Q: An arginine on one of the target's loops lies against several binder residues at once. What are the two proteins that meet there?

A: One is a DUF600 family protein from Luteimonas, possibly a single domain of it, and the other is a 75-residue minibinder. All structures and binding outcomes here are computed rather than measured, and they may be mistaken.

Q: Take this as the target: MNAADKDALVRGIGELLLRDIATAGHDLDGYALIASYDDDGTRRISGFGYRDGEPPRAATPQTEVDAIGARLDELREATRVDGREPWTVCVIQLLRAGGRLHAEFVYEDAERWAITPETLAEVAERARPA

And this as the starting binder, the initial parent sequence: MIRWVIDPEGRRFVDLAALREDPELEREFRRWFEGARANGLAIDSDGELRDFLYSFLIEQQVPEERRRAILAALR

Computed backbone of the complex, before any changes:
């Protein structure tokens, strides 16, 4: 898979996220989406919103979640390297004003992104777009 | 309907009638909600609560049809 295909998929996810946020009427400066995959391929998605100087807040892309999931599945396959396990966590970060979009693929140390009742707020802060 | 409640210690809490039929799920939601807010996640509006609940239901692997039904019952 070439870098252009990866970039196009990431851009598509960002566009879906922005559309969902606009539909939901959120007045947020930044957004983050954390997707994780189990060994059996089950996907989990958590979303967070940000305003400058404020704590992270819950912001799940409910309307577009299925379309975003489909793009994430495609992205996971498109970034697959023969003979290597695929990434298990993807962190997508978006700053609204500049249109800055970043994706991080996590192959090792996925536990730092694990979402539990005890870690959820810390993980959301770690995901804050810069 | 979403009902925000204040306990005797002044802590803000939410009571979701839609989860009462599943005590195990309700207990887990309470644990997740209390933990998230205690550790600094903002869940202050009905919209933020709905978003948090939806992510929680995904995390619990609740099927999409049931997730939607639970959210619809809040409203």
């Amino acid at each position: 898979m070439n870098a252009a295909d990866k970039d196009a998929l990431v851009r598509g996810i960002g566009e879906l996220l922005l559309r969902d946020i606009a539909t939901a009427g959120h007045d947020l400066d930044g957004y983050a989406l954390i997707a994780s995959y189990d060994d059996d391929g089950t996907r989990r998605i958590s979303g967070f919103g940000y305003r400058d100087g404020e704590p992270p807040r819950a912001a799940t892309p409910q309307t577009e979640v299925d379309a975003i999931g489909a793009r994430l599945d495609e992205l996971r396959e498109a970034t697959r390297v023969d003979g290597r396990e695929p990434w298990t966590v993807c962190v997508i970060q978006l700053l609204r004003a500049g249109g800055r979009l970043h994706a991080e693929f996590v192959y090792e140390d996925a536990e730092r992104w694990a979402i539990t009742p005890e870690t959820l707020a810390e993980v959301a802060e770690r995901a804050r777009p810069a | 309907m979403i009902r925000w409640v204040i306990d005797p210690e002044g802590r803000r809490f939410v009571d979701l009638a839609a989860l009462r039929e599943d005590p195990e799920l309700e207990r887990e939601f309470r644990r997740w909600f209390e933990g998230a807010r205690a550790n600094g996640l903002a869940i202050d509006s009905d919209g933020e609560l709905r978003d948090f609940l939806y992510s929680f239901l995904i995390e619990q692997q609740v099927p999409e049809e049931r997730r939607r039904a639970i959210l619809a019952a809040l409203r």

How do they fit together?

A: The arginine is target R57, next to binder L41, A42, D44 and E48. The binder's third helix follows that loop and reaches target R44 on a strand, while its second helix faces the target's I115 to L120 stretch. Each mutant carries edits to the binder and is compared with the parent sequence, meaning the best design so far.

Q: Is the interaction with the target likely to be reinforced by F52V+E59Q?

A: No, it is likely to be badly undermined, with no reliable pose predicted. In the parent sequence, third-helix F52 rests on target A58, and E59 forms a salt bridge with target R44. The edits remove a ring and a charge together, so this mutant cannot show which matters.

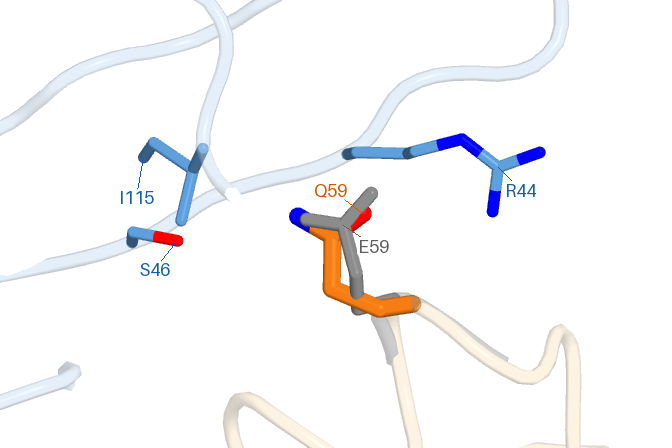
E59Q near target R44, S46 and I115, with the old side chain in gray, the new one in orange and target residues in blue. Dashes in these pictures mark polar contacts in a single prediction; the text follows the consensus of the predictions, so the two can differ.

Q: Real talk, is R68Y bad news for predicted binding?

A: Yes, predicted binding suffers. R68, in the fourth helix, only grazes target Q62 and V65, whereas tyrosine makes a hydrogen bond to target D66. The contacts don't explain the drop, but they show that adding a hydrogen bond need not help.

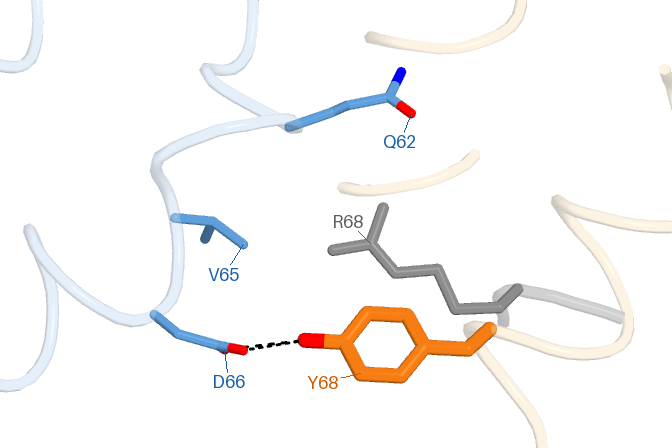
R68Y with target Q62, V65 and D66.

Q: Is the D51N variant predicted to be a stronger binder?

A: No, it is modelled as a weaker one. D51, in the third helix, hydrogen-bonds to target H26, Q62 and T60. Asparagine keeps H26 and Q62 but loses T60, and binder S55 moves its hydrogen bond from target T60 to S46. As the two side chains are similar in size, aspartate's charge or hydrogen-bonding pattern probably matters.

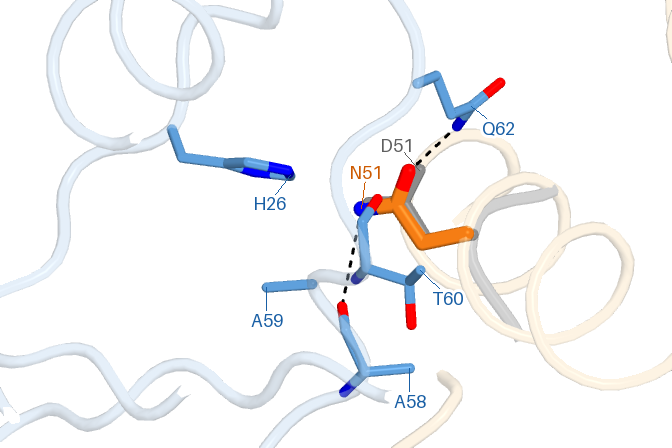
D51N among target H26, A58, A59, T60 and Q62.

Q: Is Y54D+R68E likely to reinforce the interaction?

A: No, it is likely to weaken it greatly, and the binder gets no dependable placement. Third-helix Y54 lies against target Q62 and V65, which R68 also brushes. Losing the ring could hurt, as could adding acids near target D66, but the effects can't be separated.

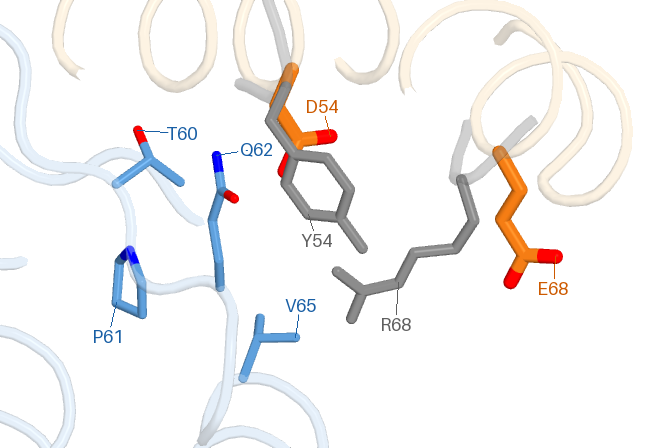
Y54D+R68E with target T60, P61, Q62 and V65.

Q: Is L41M+D51Y bad news for binding in the predictions?

A: Yes, predicted binding suffers heavily, and the pose becomes uncertain. L41 sits in a binder loop against target F48, P56, R57 and L120. Methionine keeps that position hydrophobic, while tyrosine puts a large ring into D51's polar network. The pair alone can't assign the blame.

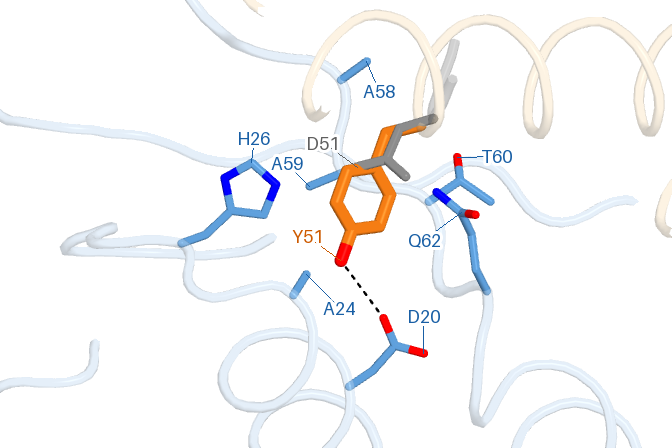
D51Y with target D20, H26, T60 and Q62 among the surrounding residues.

Q: Is the variant with only D51Y expected to bind more strongly?

A: No, it is expected to be far weaker, again with no credible pose. Tyrosine probably cannot fit where the short aspartate links target H26, T60 and Q62. This edit is enough to account for the previous result, which leaves the effect of L41M open.

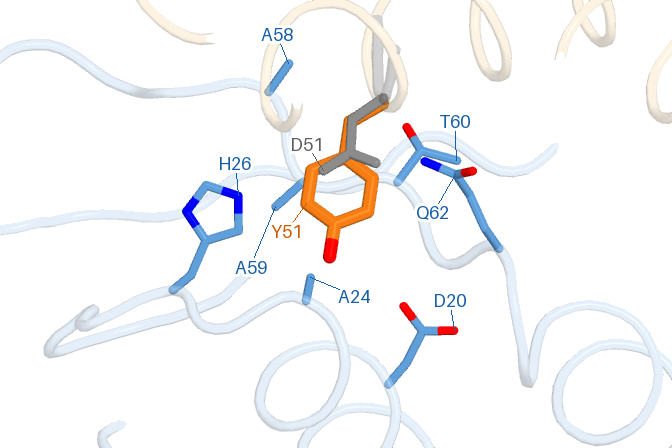
D51Y beside target H26 and the A58, A59, T60 and Q62 loop residues.

Q: Is the interaction likely to be reinforced by G35Y+D51Y?

A: No, it is likely to be severely undermined, with the binder's position unresolved. G35, in the second helix, just skims target P117, so a ring might crowd that spot. But D51Y does this much damage alone, so the mutant says little about position 35.

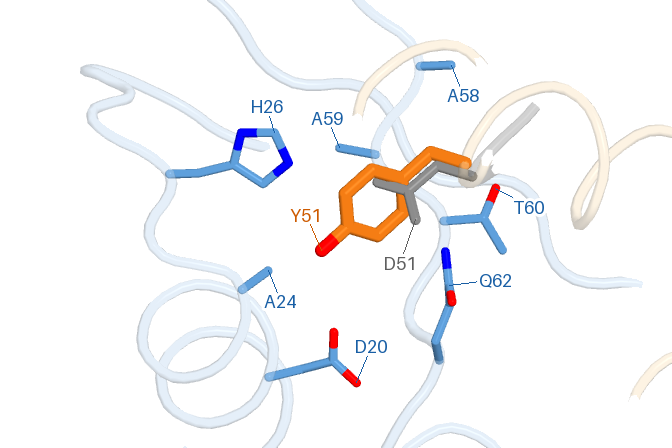
D51Y and nearby target D20, A24, H26, T60 and Q62.

Q: Real talk, does R31E+R50F spell trouble for predicted binding?

A: Yes, it falls sharply, and no convincing complex emerges. Second-helix R31 forms a salt bridge with target E118, which a glutamate cannot replace. Third-helix R50 hydrogen-bonds to target Q62 through its backbone, which phenylalanine could in principle also do. Either edit may contribute.

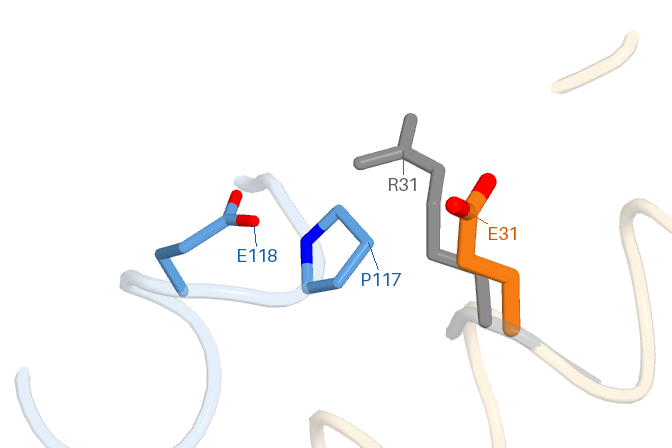
R31E opposite target P117 and E118.

Q: Does R31E alone make a stronger binder in the model?

A: No, it is predicted to be weaker, though less drastically than the pair. The salt bridge to target E118 disappears, and glutamate makes only a glancing contact with target P117. Placing an acid near another acid is a plausible cause. The milder drop suggests that R50F adds harm in the double mutant.

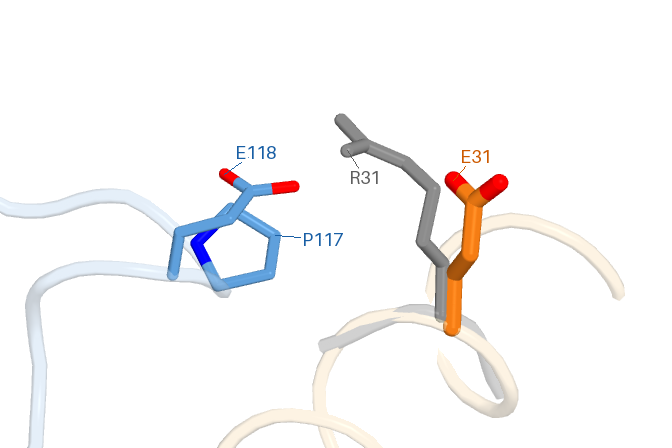
R31E with target P117 and E118.

Q: Is A42L likely to strengthen the interaction?

A: No, it likely leaves it as is, so the parent sequence stays. This loop residue pairs its backbone with those of target P56 and A58 and leans on target R57. Leucine keeps all that and adds contact with target P55. The position seems to work mainly through its backbone.

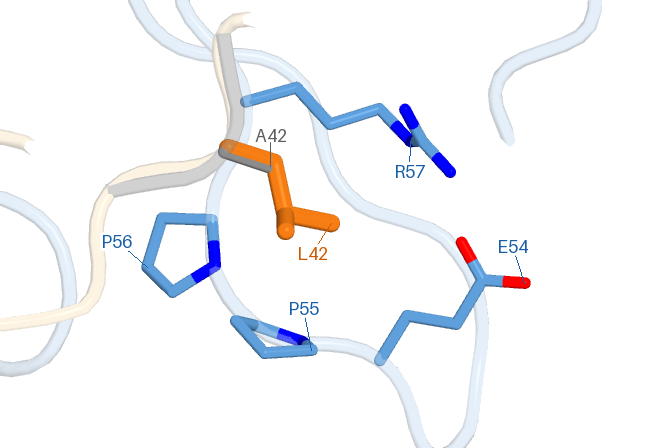
A42L beside target E54, P55, P56 and R57.

Q: Is E59Q by itself bad news for predicted binding?

A: No, the prediction is neutral, and the edit isn't kept. Glutamine gives up the salt bridge with target R44 but retains the packing and backbone hydrogen bond there. It also touches target I115 and hydrogen-bonds to target S46. The charge therefore looks dispensable, which points to F52V, alone or in combination, as the trouble in F52V+E59Q.

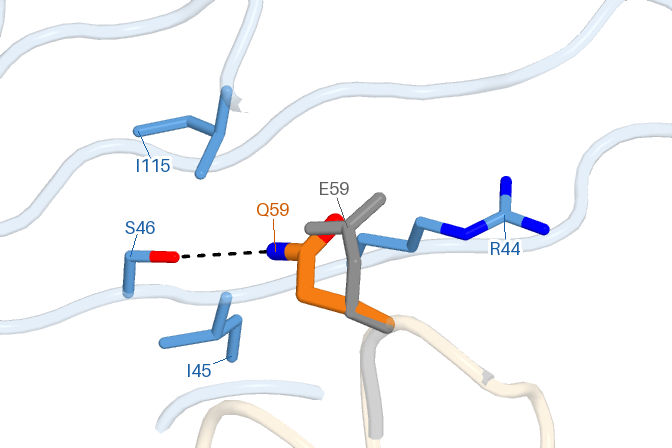
E59Q with target R44, I45, S46 and I115.

Q: Is the E59P variant a stronger binder by prediction?

A: No, it is predicted to be much weaker, without a trustworthy pose. Proline lacks the amide hydrogen that a helix needs and is too short to lie along target R44 as glutamate does. It may distort the end of the third helix and disrupt the backbone bond to R44.

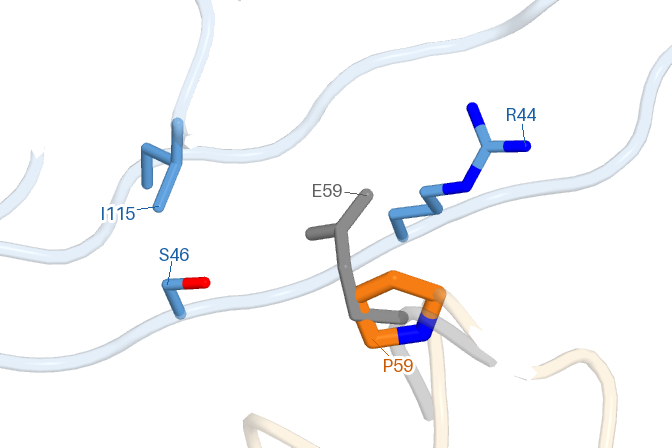
E59P near target R44, S46 and I115.

Q: Is the interaction likely to be reinforced by W32Y?

A: Yes, likely reinforced, and this mutant becomes the parent sequence. Second-helix W32 packs against target I115, T116, P117 and L120. Tyrosine stays on T116 and P117, and its hydroxyl can reach the backbone of I115, where a hydrogen bond appears.

The interface also shifts. Binder D51 gains a salt bridge with target R57, F52 reaches target L120, and Y54 meets target T60. Meanwhile binder L41 leaves target F48 and R57, and A42 loses its backbone bond to target A58. The benefit may come from the smaller ring letting the binder settle differently.

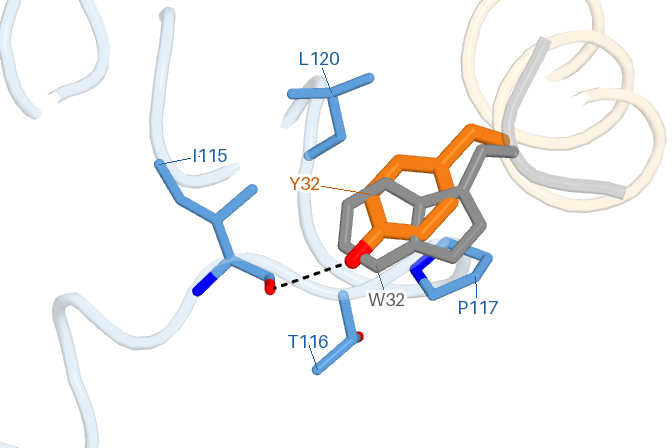
W32Y against target I115, T116, P117 and L120.

Q: Real talk, is G35A bad news for modelled binding?

A: Yes, modelled binding drops steeply, and the pose is no longer reliable. Glycine only brushes target P117, and alanine normally suits a helix. There may simply be no room for a methyl group, either against P117 or within the binder's own fold.

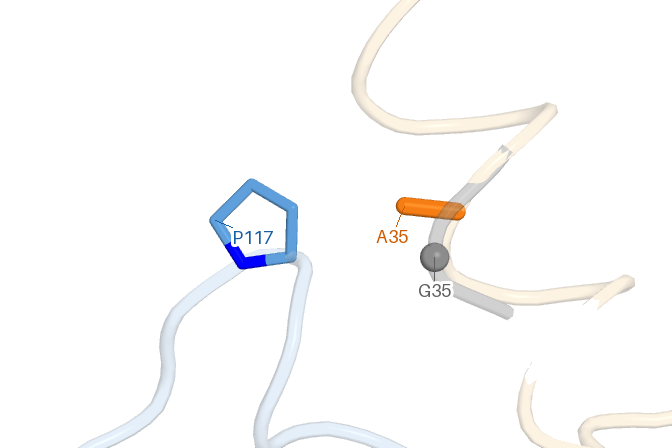
G35A next to target P117.

Q: Is the R31Y+Y32S variant expected to be a stronger binder?

A: No, it is expected to be far weaker, with no well-defined complex. The edits remove R31's salt bridge to target E118 and the ring of Y32 that covers target T116 and P117. Serine is probably too small to replace that ring, though neither edit is isolated.

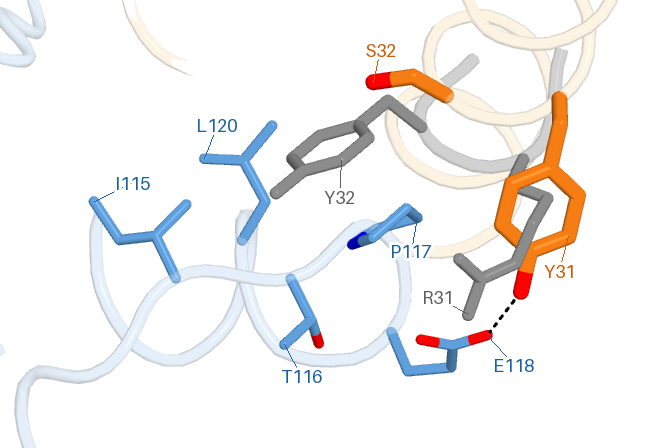
R31Y+Y32S facing target I115, T116, P117, E118 and L120.

Q: Is D51E likely to reinforce the interaction?

A: No, it likely undermines it. Glutamate still hydrogen-bonds to target H26 and Q62, and now packs on H26, but the salt bridge to target R57 goes. Binder A42 also slips off R57. Together with the asparagine and tyrosine results, this suggests that the site wants both aspartate's charge and its short reach.

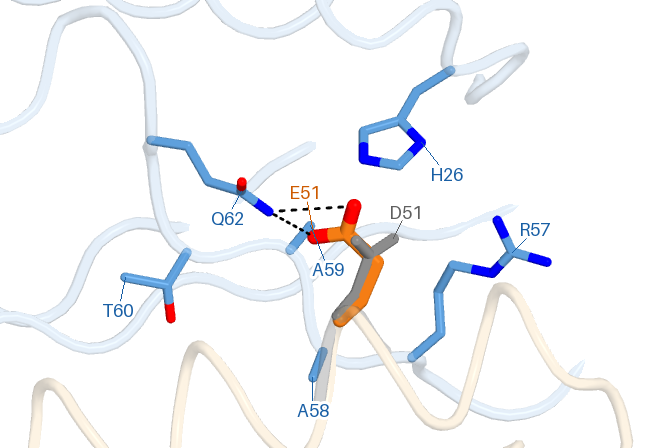
D51E with target H26, R57, T60 and Q62 among its neighbours.

Q: Is E59D bad news for predicted binding?

A: Yes, predicted binding suffers greatly. In the current parent sequence, E59 makes a backbone hydrogen bond to target R44 and a hydrogen bond to target S46. Aspartate exchanges these for a salt bridge with R44. Binder L41 and A42 recover their earlier contacts, but D51 loses target R57, and Y54 loses target T60 and the backbone of P61. The shorter side chain may pull the helix out of position.

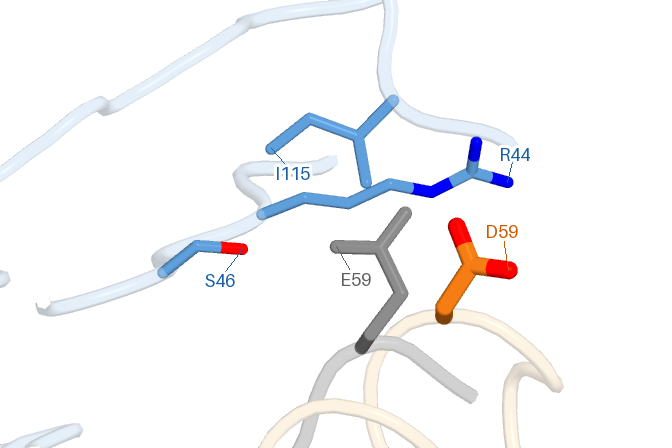
E59D with target R44, S46 and I115.

Q: Is the L41M+E59F variant modelled as a stronger binder?

A: Yes, stronger in the model, and both edits go into the parent sequence. L41 touches target P56 and L120, whereas the longer, flexible methionine leaves P56 and spreads across target F48, R57, L120, A121 and A124. F59 drops the hydrogen bond to target S46, keeps the backbone bond to target R44, and packs on R44 and I115. A ring suits the flat guanidinium and hydrocarbon stem of an arginine. Better packing plausibly explains the gain, but neither edit can take the credit alone.

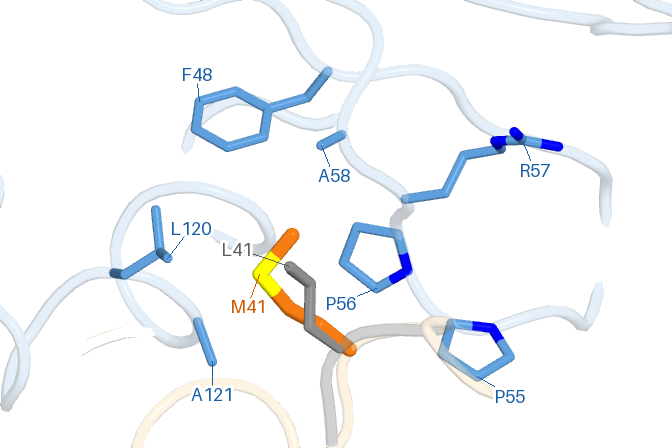
L41M with target F48, P56, R57, L120 and A121 among the residues around it.

Q: Is the interaction likely to be reinforced by R31K+G47P?

A: No, it is likely left as is, and the parent sequence stands. R31 now only packs on target P117, without the bridge to E118, and lysine does the same while keeping the positive charge. Position 47 skims target R57 as either glycine or proline. It lies at the start of the third helix, where proline is often tolerated.

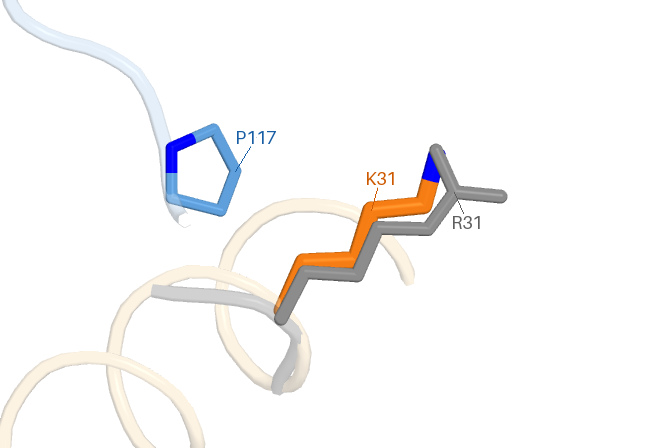
R31K beside target P117.

Q: Which design comes out best overall?

A: The one carrying W32Y+L41M+E59F, which is predicted to bind far better than the start and has a confidently modelled interface. Its sequence is: MIRWVIDPEGRRFVDLAALREDPELEREFRRYFEGARANGMAIDSDGELRDFLYSFLIFQQVPEERRRAILAALR

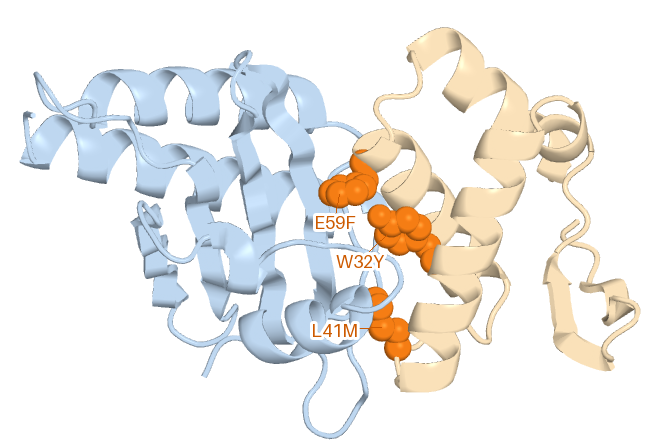
The whole final complex, with the target in pale blue, the binder in pale orange and the side chains that differ from the start as orange spheres.

Q: What does this target want from a binder?

A: The predictions favor a precise polar centre with packing around it. The centre is aspartate at binder position 51, joining target H26, Q62 and R57. Nearby, binder S55 hydrogen-bonds to target T60, and the backbone of A42 pairs with target P56. Aromatic F52 covers target A58 and L120, and Y54 lies along target T60 to Q62, although both are changed only in double mutants.

Near target P117, the predictions favor tyrosine at binder position 32, glycine at 35 and a positive residue at 31. Tyrosine's hydrogen bond to target I115 is absent from the final model, so its shape may matter more. As a pair, methionine at 41 and phenylalanine at 59 are favored, the former on the hydrophobic patch around target F48 and L120, the latter on target R44 and I115. Position 59 seems to need reach and its backbone bond more than charge.

The predictions argue against asparagine, glutamate or tyrosine at binder position 51, aspartate or proline at 59, glutamate at 31, tyrosine at 68, and even a side chain as small as alanine's at 35.